# A minibinder against a bacterial PAS domain-containing protein

The starting design was a helical, 64-residue minibinder lying across the helices and a strand of its target, a bacterial PAS domain-containing protein.

Target sequence: MKAEKDLFDIFEKDRSYQYIMKRLLEASMEESYNSIMITEAGPGYPIIYVNPAFSELTGYAPREVMGKSPSILQGPKTDKAVIDRLDTDLARGKVFHGQAINYRKDGSEFMMQWKIAPIRNEKDETTHYLAIQKLVFK

Starting binder sequence: MKEEIRKLHKEIKELGFEYVFMDKNGKVISFEEMLDTASEEPLKPVLEIFKLDKEFLERRKAKQ

Here is the predicted structure of the unmutated complex.
Amino acid sequence: MKAEKDLFDIFEKDRSYQYIMKRLLEASMEESYNSIMITEAGPGYPIIYVNPAFSELTGYAPREVMGKSPSILQGPKTDKAVIDRLDTDLARGKVFHGQAINYRKDGSEFMMQWKIAPIRNEKDETTHYLAIQKLVFK
Amino acid sequence: MKEEIRKLHKEIKELGFEYVFMDKNGKVISFEEMLDTASEEPLKPVLEIFKLDKEFLERRKAKQ
């Protein structure tokens, strides 16, 4: 009773780092350890978490990306049709899977394959997005 | 559990990676603020994620 209530209170009133890390751990146990980003679901999808593999892949430190849009990784060769489909999939509450050229902090391009899944609260409202990114073609 | 998380946080920072923590309103808060607001159950995932992050950083450093 008491332990269940404490957990329930946390899920009900606190979208704190600890709650988000629980969802991240669940996803990580189902997927291999990869580059990970979590965003808020609001306008611009502000970044709230990235892991060390993200920093190795992209060259960005957390302080350089926190609160910013994931679009900072896009550039001239990024296929707009893939990005449009991403927006459509997320708006429909679906998981996005896609592949497109993105850019590291130093401007070098890489082929990124990534998946975005919604994180929902008890009311089935999307509050965050979990993104898992992989390097394709080394 | 909090002591182990503090140790991991310090080790991860020494390995060159520094987290940014935010509260429910998106305000940047300190690591200690994040740690002080949690009961034990929500900290279990933080501990395990920090272990995975440290292992990744150590493997990459060893290959350099």

The binder's third helix ran from target M21, L24 and L25, past Y33, to P52, A53 and E56. Along the way, binder D53 hydrogen-bonded to target Y33, and binder R60 formed a salt bridge with target E56. A binder loop carrying F17, Y19, V20 and M22 covered the adjoining target surface, including I48, Y49, P52, P62 and M66.

All structures and outcomes here were computed, and none was measured in an experiment. Each variant was built from and compared with the best design so far, called the reference.

## The third helix and the neighboring loop

P45→Y replaced a third-helix proline that rested against target M21 and L25. The change was predicted to strengthen binding, and the variant became the reference. In a shifted pose, the tyrosine kept those contacts and added target K22. Its broad ring probably covered more of the target helix, and removing proline may also have steadied the binder's own.

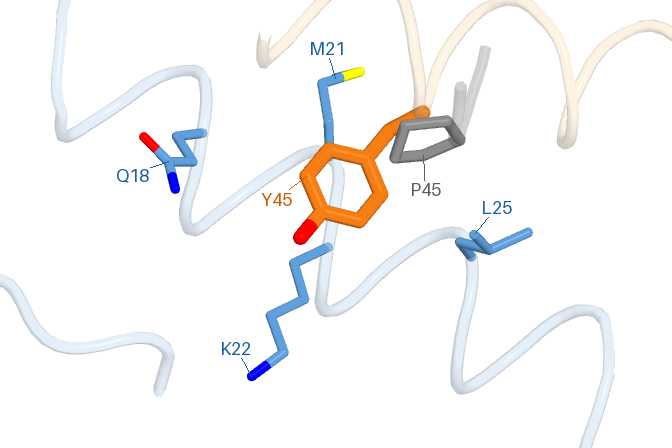
Binder P45→Y, with the old side chain in gray, the new one in orange, and target Q18, M21, K22 and L25 in blue. Here and below, any dashes link polar atoms that lie close in one sampled model; the discussion ignores those that don't recur across predictions.

F17→Y/E18→M/L57→P altered both loop and helix. Binder F17 had nestled among target N51, P52, S55 and P62, binder E18 had grazed P62, and binder L57 had met P52. The variant was expected to reduce affinity sharply. It could not be placed reliably on the target. Proline may have disrupted the helix, though the loop changes could also have contributed.

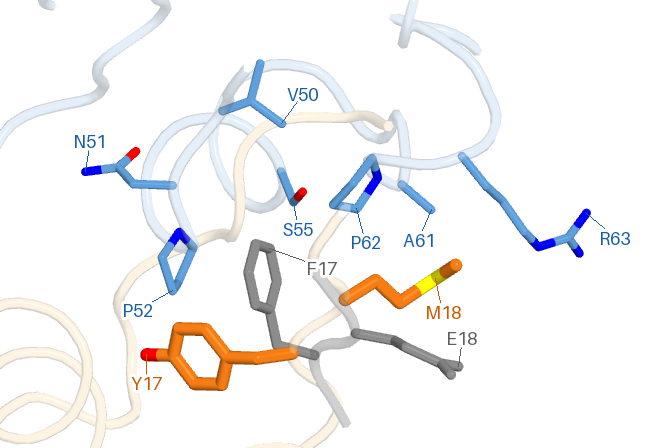
F17→Y/E18→M, laid onto the reference pose near target N51, P52, S55 and P62.

In F17→W/Y45→S/E48→W, the same phenylalanine changed along with binder Y45, which lay against target M21, K22 and L25, and binder E48, which shared L25. The combination was predicted to be strongly deleterious. The pose shifted, with binder W17 adding target V50, binder W48 keeping target L25, and binder S45 reaching only target M21. Extra bulk elsewhere apparently did not make up for the missing tyrosine.

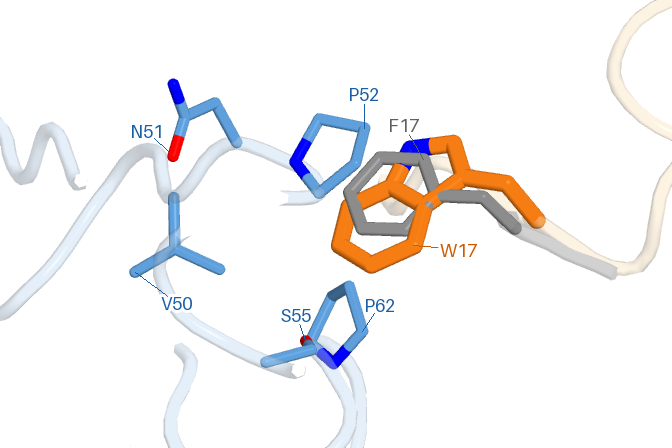
F17→W among target V50, N51, P52, S55 and P62.

V20→E/Y45→H/V46→S replaced the loop valine that touched target P62, R63 and M66, the tyrosine on the target helix, and a valine just within reach of target M21. A large loss of affinity was expected. No dependable pose emerged. All the changes increased polarity, which plausibly suited these largely nonpolar contacts poorly.

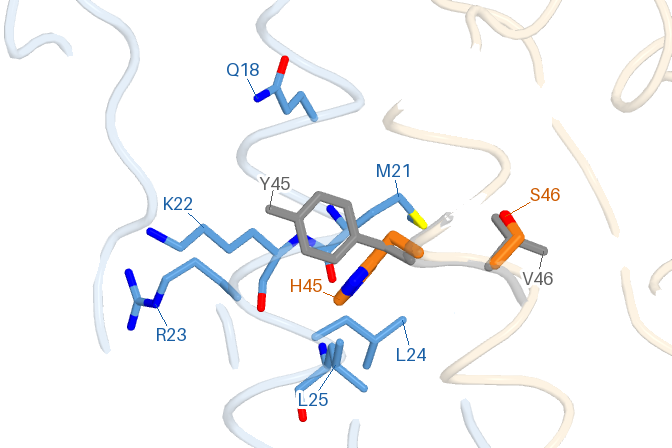
Y45→H/V46→S, overlaid on the reference pose beside target Q18, M21, K22 and L25.

I49→S/L52→D/L57→K changed aliphatic residues along the third helix, the first touching target L24 and L25, the second now touching target S28, and the third target P52. This was predicted to destabilize the complex severely. The binder's position became uncertain, probably because a hydroxyl and charged groups, which are costly to remove from water, now interrupted its hydrophobic face.

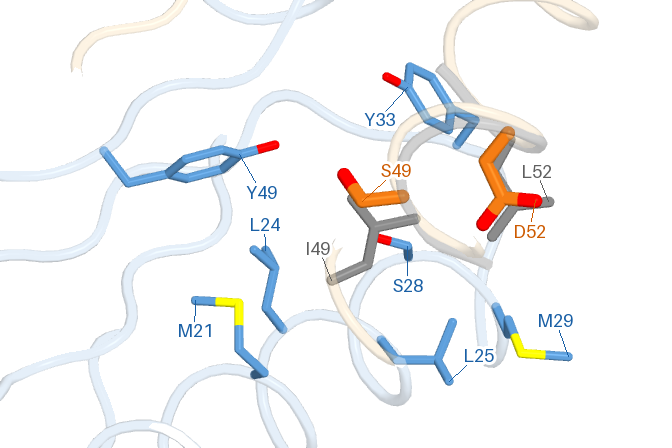
I49→S/L52→D, superimposed on the reference pose near target L24, L25, S28 and Y33.

V20→L/V46→H/D53→S involved the valine against target P62, R63 and M66, the valine near target M21, and the aspartate that hydrogen-bonded to target Y33 and touched P52. Together the changes were expected to hurt greatly. The modelled arrangement was too uncertain to interpret. Serine may have been too short for the hydrogen bond, but crowding by the larger replacements was also possible.

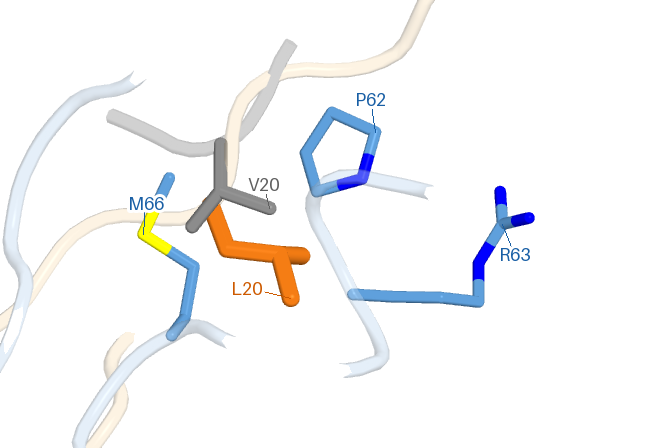
V20→L beside target P62, R63 and M66.

## Around target P52 and the adjacent strand

L57→G removed the binder side chain that leaned on target P52. On its own, it was predicted to weaken binding substantially, and it left no trustworthy pose. Glycine offers little nonpolar surface and favors helices poorly, so the leucine may have supported both the contact and the helix.

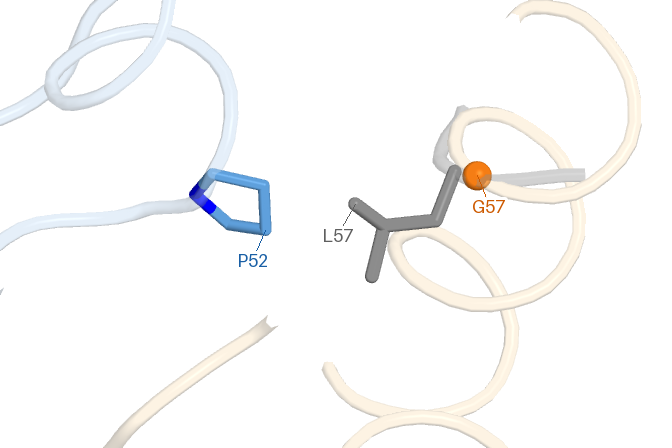
L57→G, laid onto the reference pose next to target P52.

Y19→Q/V20→T changed the loop tyrosine lying against target Y49 and the valine against target P62, R63 and M66. The pair was predicted to be deleterious. As the pose shifted, binder Q19 found no consistent partner and binder T20 lost target R63, although binder Y45 gained target Q18. Reduced nonpolar contact along the loop was a likely cause.

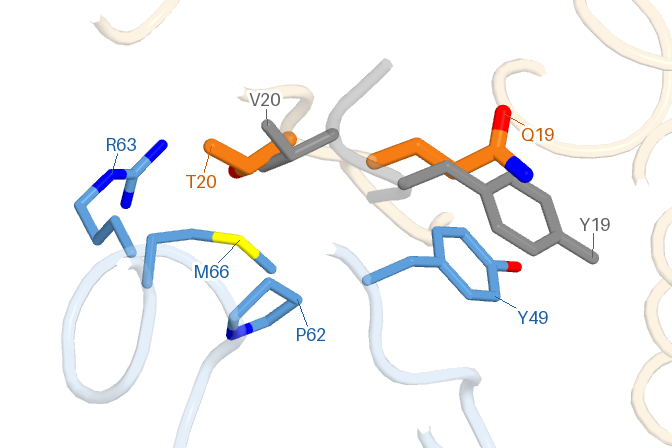
Y19→Q/V20→T with target Y49, P62, R63 and M66.

F17→L exchanged the ring among target N51, P52, S55 and P62 for a branched side chain. This was expected to reduce affinity markedly, and the binder could no longer be positioned with confidence. Since leucine is also hydrophobic, the site seemed to depend on the ring's size or flatness.

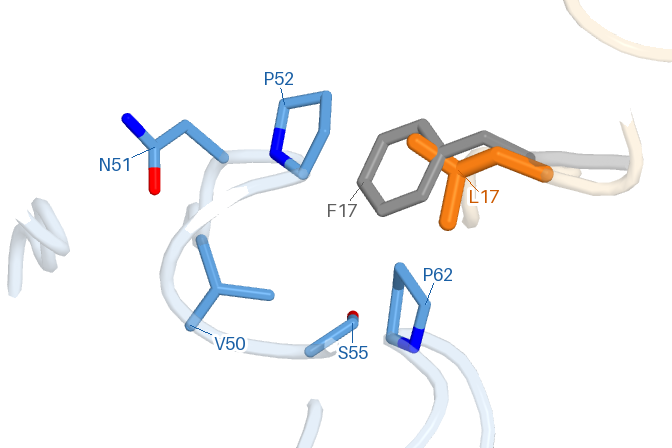
F17→L near target N51, P52, S55 and P62.

F17→W/F56→Q enlarged that ring and replaced binder F56, which had covered target Y33, P52, A53 and E56. The prediction was for much weaker binding, with no reliable pose. Losing aromatic cover at binder position 56 was a plausible reason, but the tryptophan's share could not be separated out.

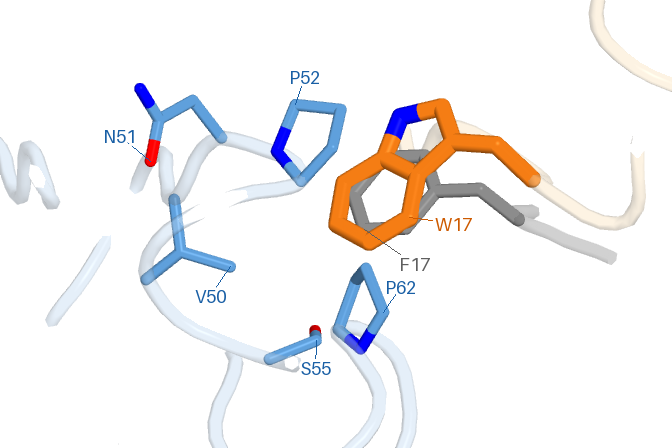
F17→W beside target V50, N51, P52, S55 and P62.

## Along the third helix

P42→T/R60→M changed opposite ends of the third helix, where the proline touched target Y17 and the arginine paired with target E56. Predicted to stabilize the complex, this variant became the reference. Each new residue kept its predecessor's partner, though the salt bridge disappeared, and a shift in pose brought binder L52 back against target Y33. The salt bridge thus appeared dispensable, but neither change could be credited alone.

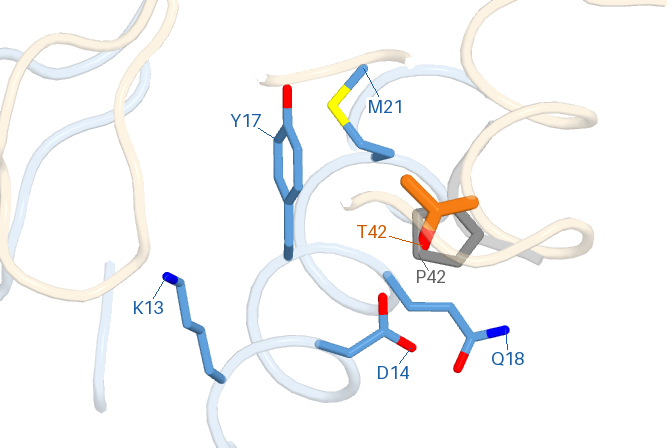
P42→T near target D14, Y17, Q18 and M21.

E18→L/Y19→M/Y45→T altered a glutamate at the edge of target P62, the tyrosine against target Y49, and the tyrosine against target M21, K22 and L25. The set was expected to hurt considerably. The leucine only skimmed target P62 and R63, the methionine made no lasting contact, and the threonine lost target K22. Removing the aromatic rings probably cost more than the leucine could return.

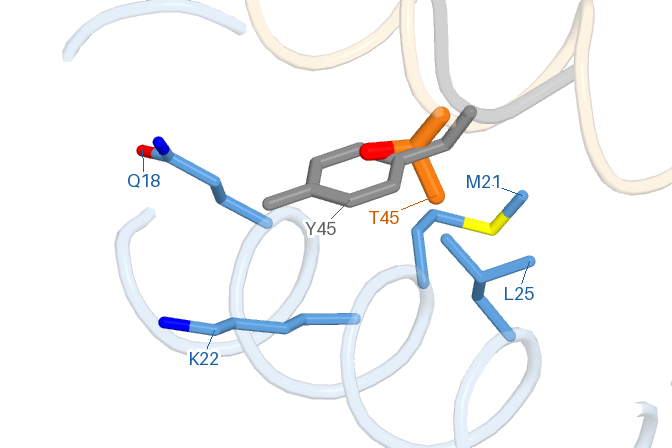
Y45→T facing target Q18, M21, K22 and L25.

E41→A/Y45→F shortened a glutamate that touched target Q18 and took the hydroxyl from the ring against target M21, K22 and L25. These changes were predicted to destabilize the complex greatly. Neither new residue held a consistent contact, and binder L52 lost target Y33. The hydroxyl, the glutamate or both may have helped seat the helix, but the contacts did not reveal how.

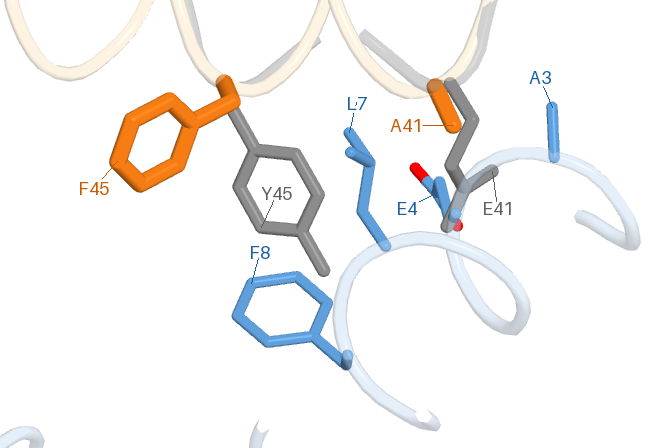
E41→A/Y45→F, with the old binder laid onto the new pose near target A3, E4, L7 and F8.

F56→I replaced only the ring spanning target Y33, P52, A53 and E56. Binding was predicted to weaken sharply. Isoleucine retained just target Y33, which binder R59 now touched and hydrogen-bonded to. Binder D53 switched its hydrogen bond to target Y49, while binder T42 and L52 lost target Y17 and Y33, respectively. The ring apparently kept much of the helix aligned.

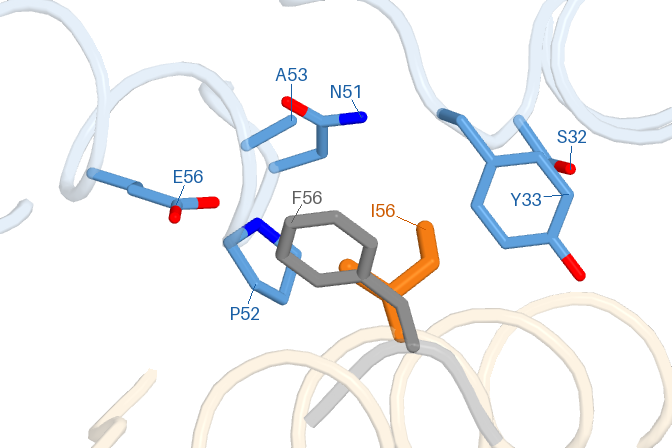
F56→I among target Y33, P52, A53 and E56.

## The second helix, the loop and target Y17

M22→L/F31→L/T37→W changed a loop methionine touching target I48 and M66, plus second-helix residues that had no regular target partner. The variant was expected to enhance affinity and was carried forward as the reference. Binder W37 now lay against target K13, D14 and Y17, while binder L22 kept only target I48 and binder L31 stayed unengaged. Binder T42 gained a hydrogen bond to target D14 and contact with Q18, and binder V46 settled against target M21. The tryptophan's added surface was a plausible explanation, although no variant isolated it.

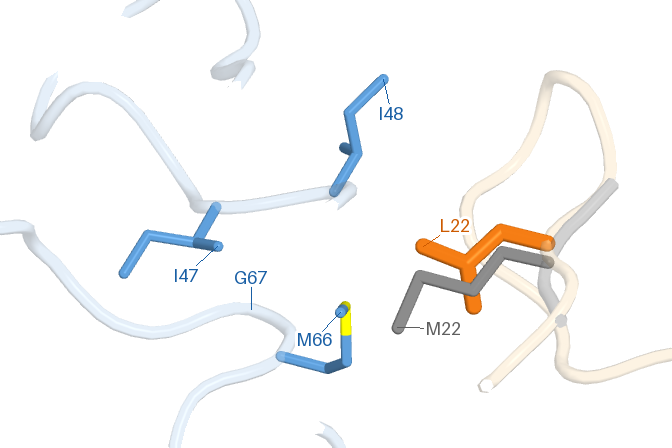
M22→L beside target I47, I48, M66 and G67.

E18→I/F21→H/M60→H replaced loop residues that brushed target P62 and Y17, respectively, and the methionine against target E56. It was predicted to weaken binding. Yet binder H21 hydrogen-bonded to target Y17 and touched Y49, binder E33 gained a salt bridge to target K13, and the other changed positions kept their partners. The contacts did not explain this outcome.

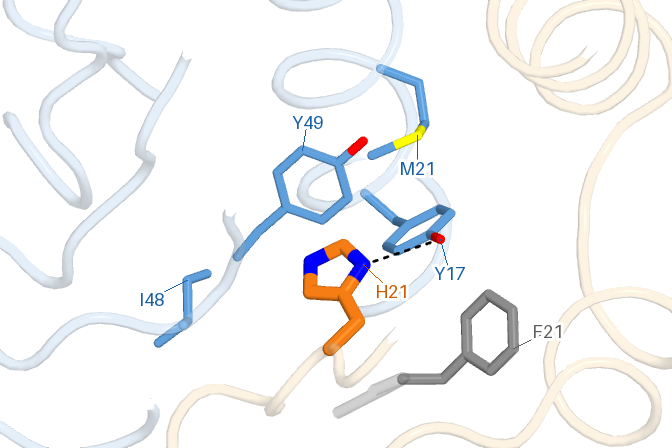
F21→H near target Y17, M21, I48 and Y49.

## The aromatic contacts at target M21 and P52

Y45→W/F56→I enlarged the ring now lying along target Q18, M21, K22 and L25 and replaced the one over target Y33, P52, A53 and E56. The pair was predicted to be highly deleterious, and its placement was uncertain. Because F56→I had already fared poorly alone, little could be inferred about tryptophan except that it offered no rescue.

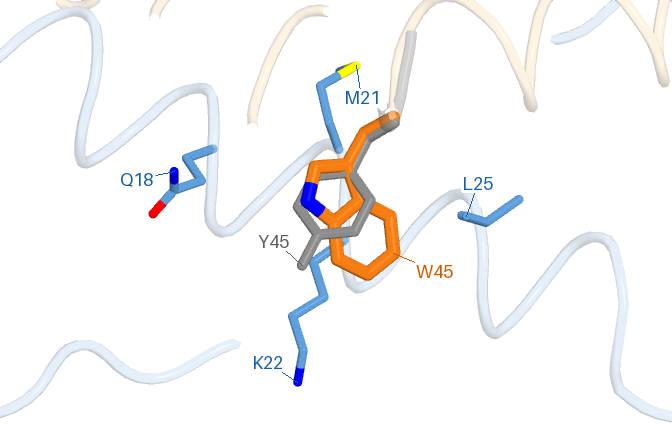
Y45→W, overlaid on the reference pose beside target Q18, M21, K22 and L25.

F17→I put a β-branched residue where the loop's ring met target N51, P52, S55 and P62. A steep drop in affinity was expected. Isoleucine reached only target P52, suggesting, as leucine had, that a smaller aliphatic group could not cover this site.

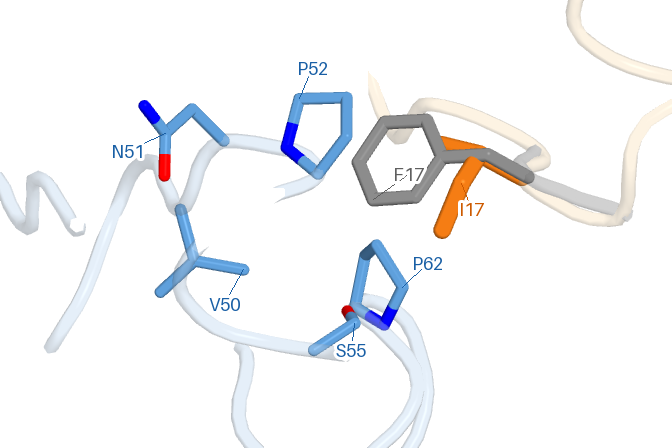
F17→I with target N51, P52, S55 and P62.

Y45→R placed a flexible, charged side chain where tyrosine touched target Q18, M21, K22 and L25. The change was predicted to destabilize the complex strongly. The pose moved and the arginine found no stable partner. Binder M34 and T42 also lost target Y17, and binder E41 lost target Q18. A positive charge was probably ill suited to a largely nonpolar patch bordered by lysine.

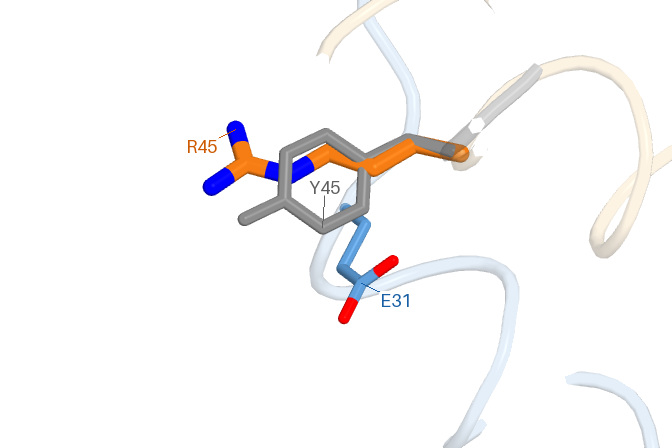
Y45→R, with the old binder laid onto the new pose near target E31.

## What the target wants from a binder

The best design carried M22→L/F31→L/T37→W/P42→T/P45→Y/R60→M. It was predicted to bind far more strongly than the starting design, through a confidently modelled interface.

Final binder sequence: MKEEIRKLHKEIKELGFEYVFLDKNGKVISLEEMLDWASEETLKYVLEIFKLDKEFLERMKAKQ

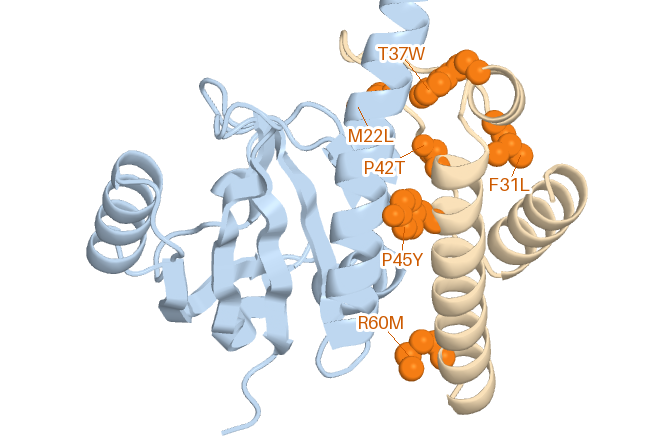
The final complex, with the target in pale blue, the binder in pale orange, and side chains that differ from the start as orange spheres.

The predictions favored aromatic anchors: binder F17 and F56 around target P52, and binder Y45 along target Q18, M21, K22 and L25. Single changes supported each, as well as binder L57 against target P52. Evidence from combined changes was less direct, but favored keeping binder Y19 and V20 in the loop, I49 and L52 on the helix's nonpolar face, and D53 as a hydrogen-bond partner for target Y33. The favored design also extended toward target K13, D14 and Y17, using the large ring of binder W37 and hydrogen bonds from binder S39 and T42 to target D14. It needed no salt bridge to target E56.

The predictions argued against branched aliphatic replacements for binder F17 or F56, arginine at position 45, glycine at position 57, and polar substitutions across the hydrophobic face. Even swapping an anchor for another aromatic residue never gave a predicted gain, although such swaps always came with other changes. Broad, well-fitted nonpolar contact appeared to matter more than simply adding hydrogen bonds or salt bridges.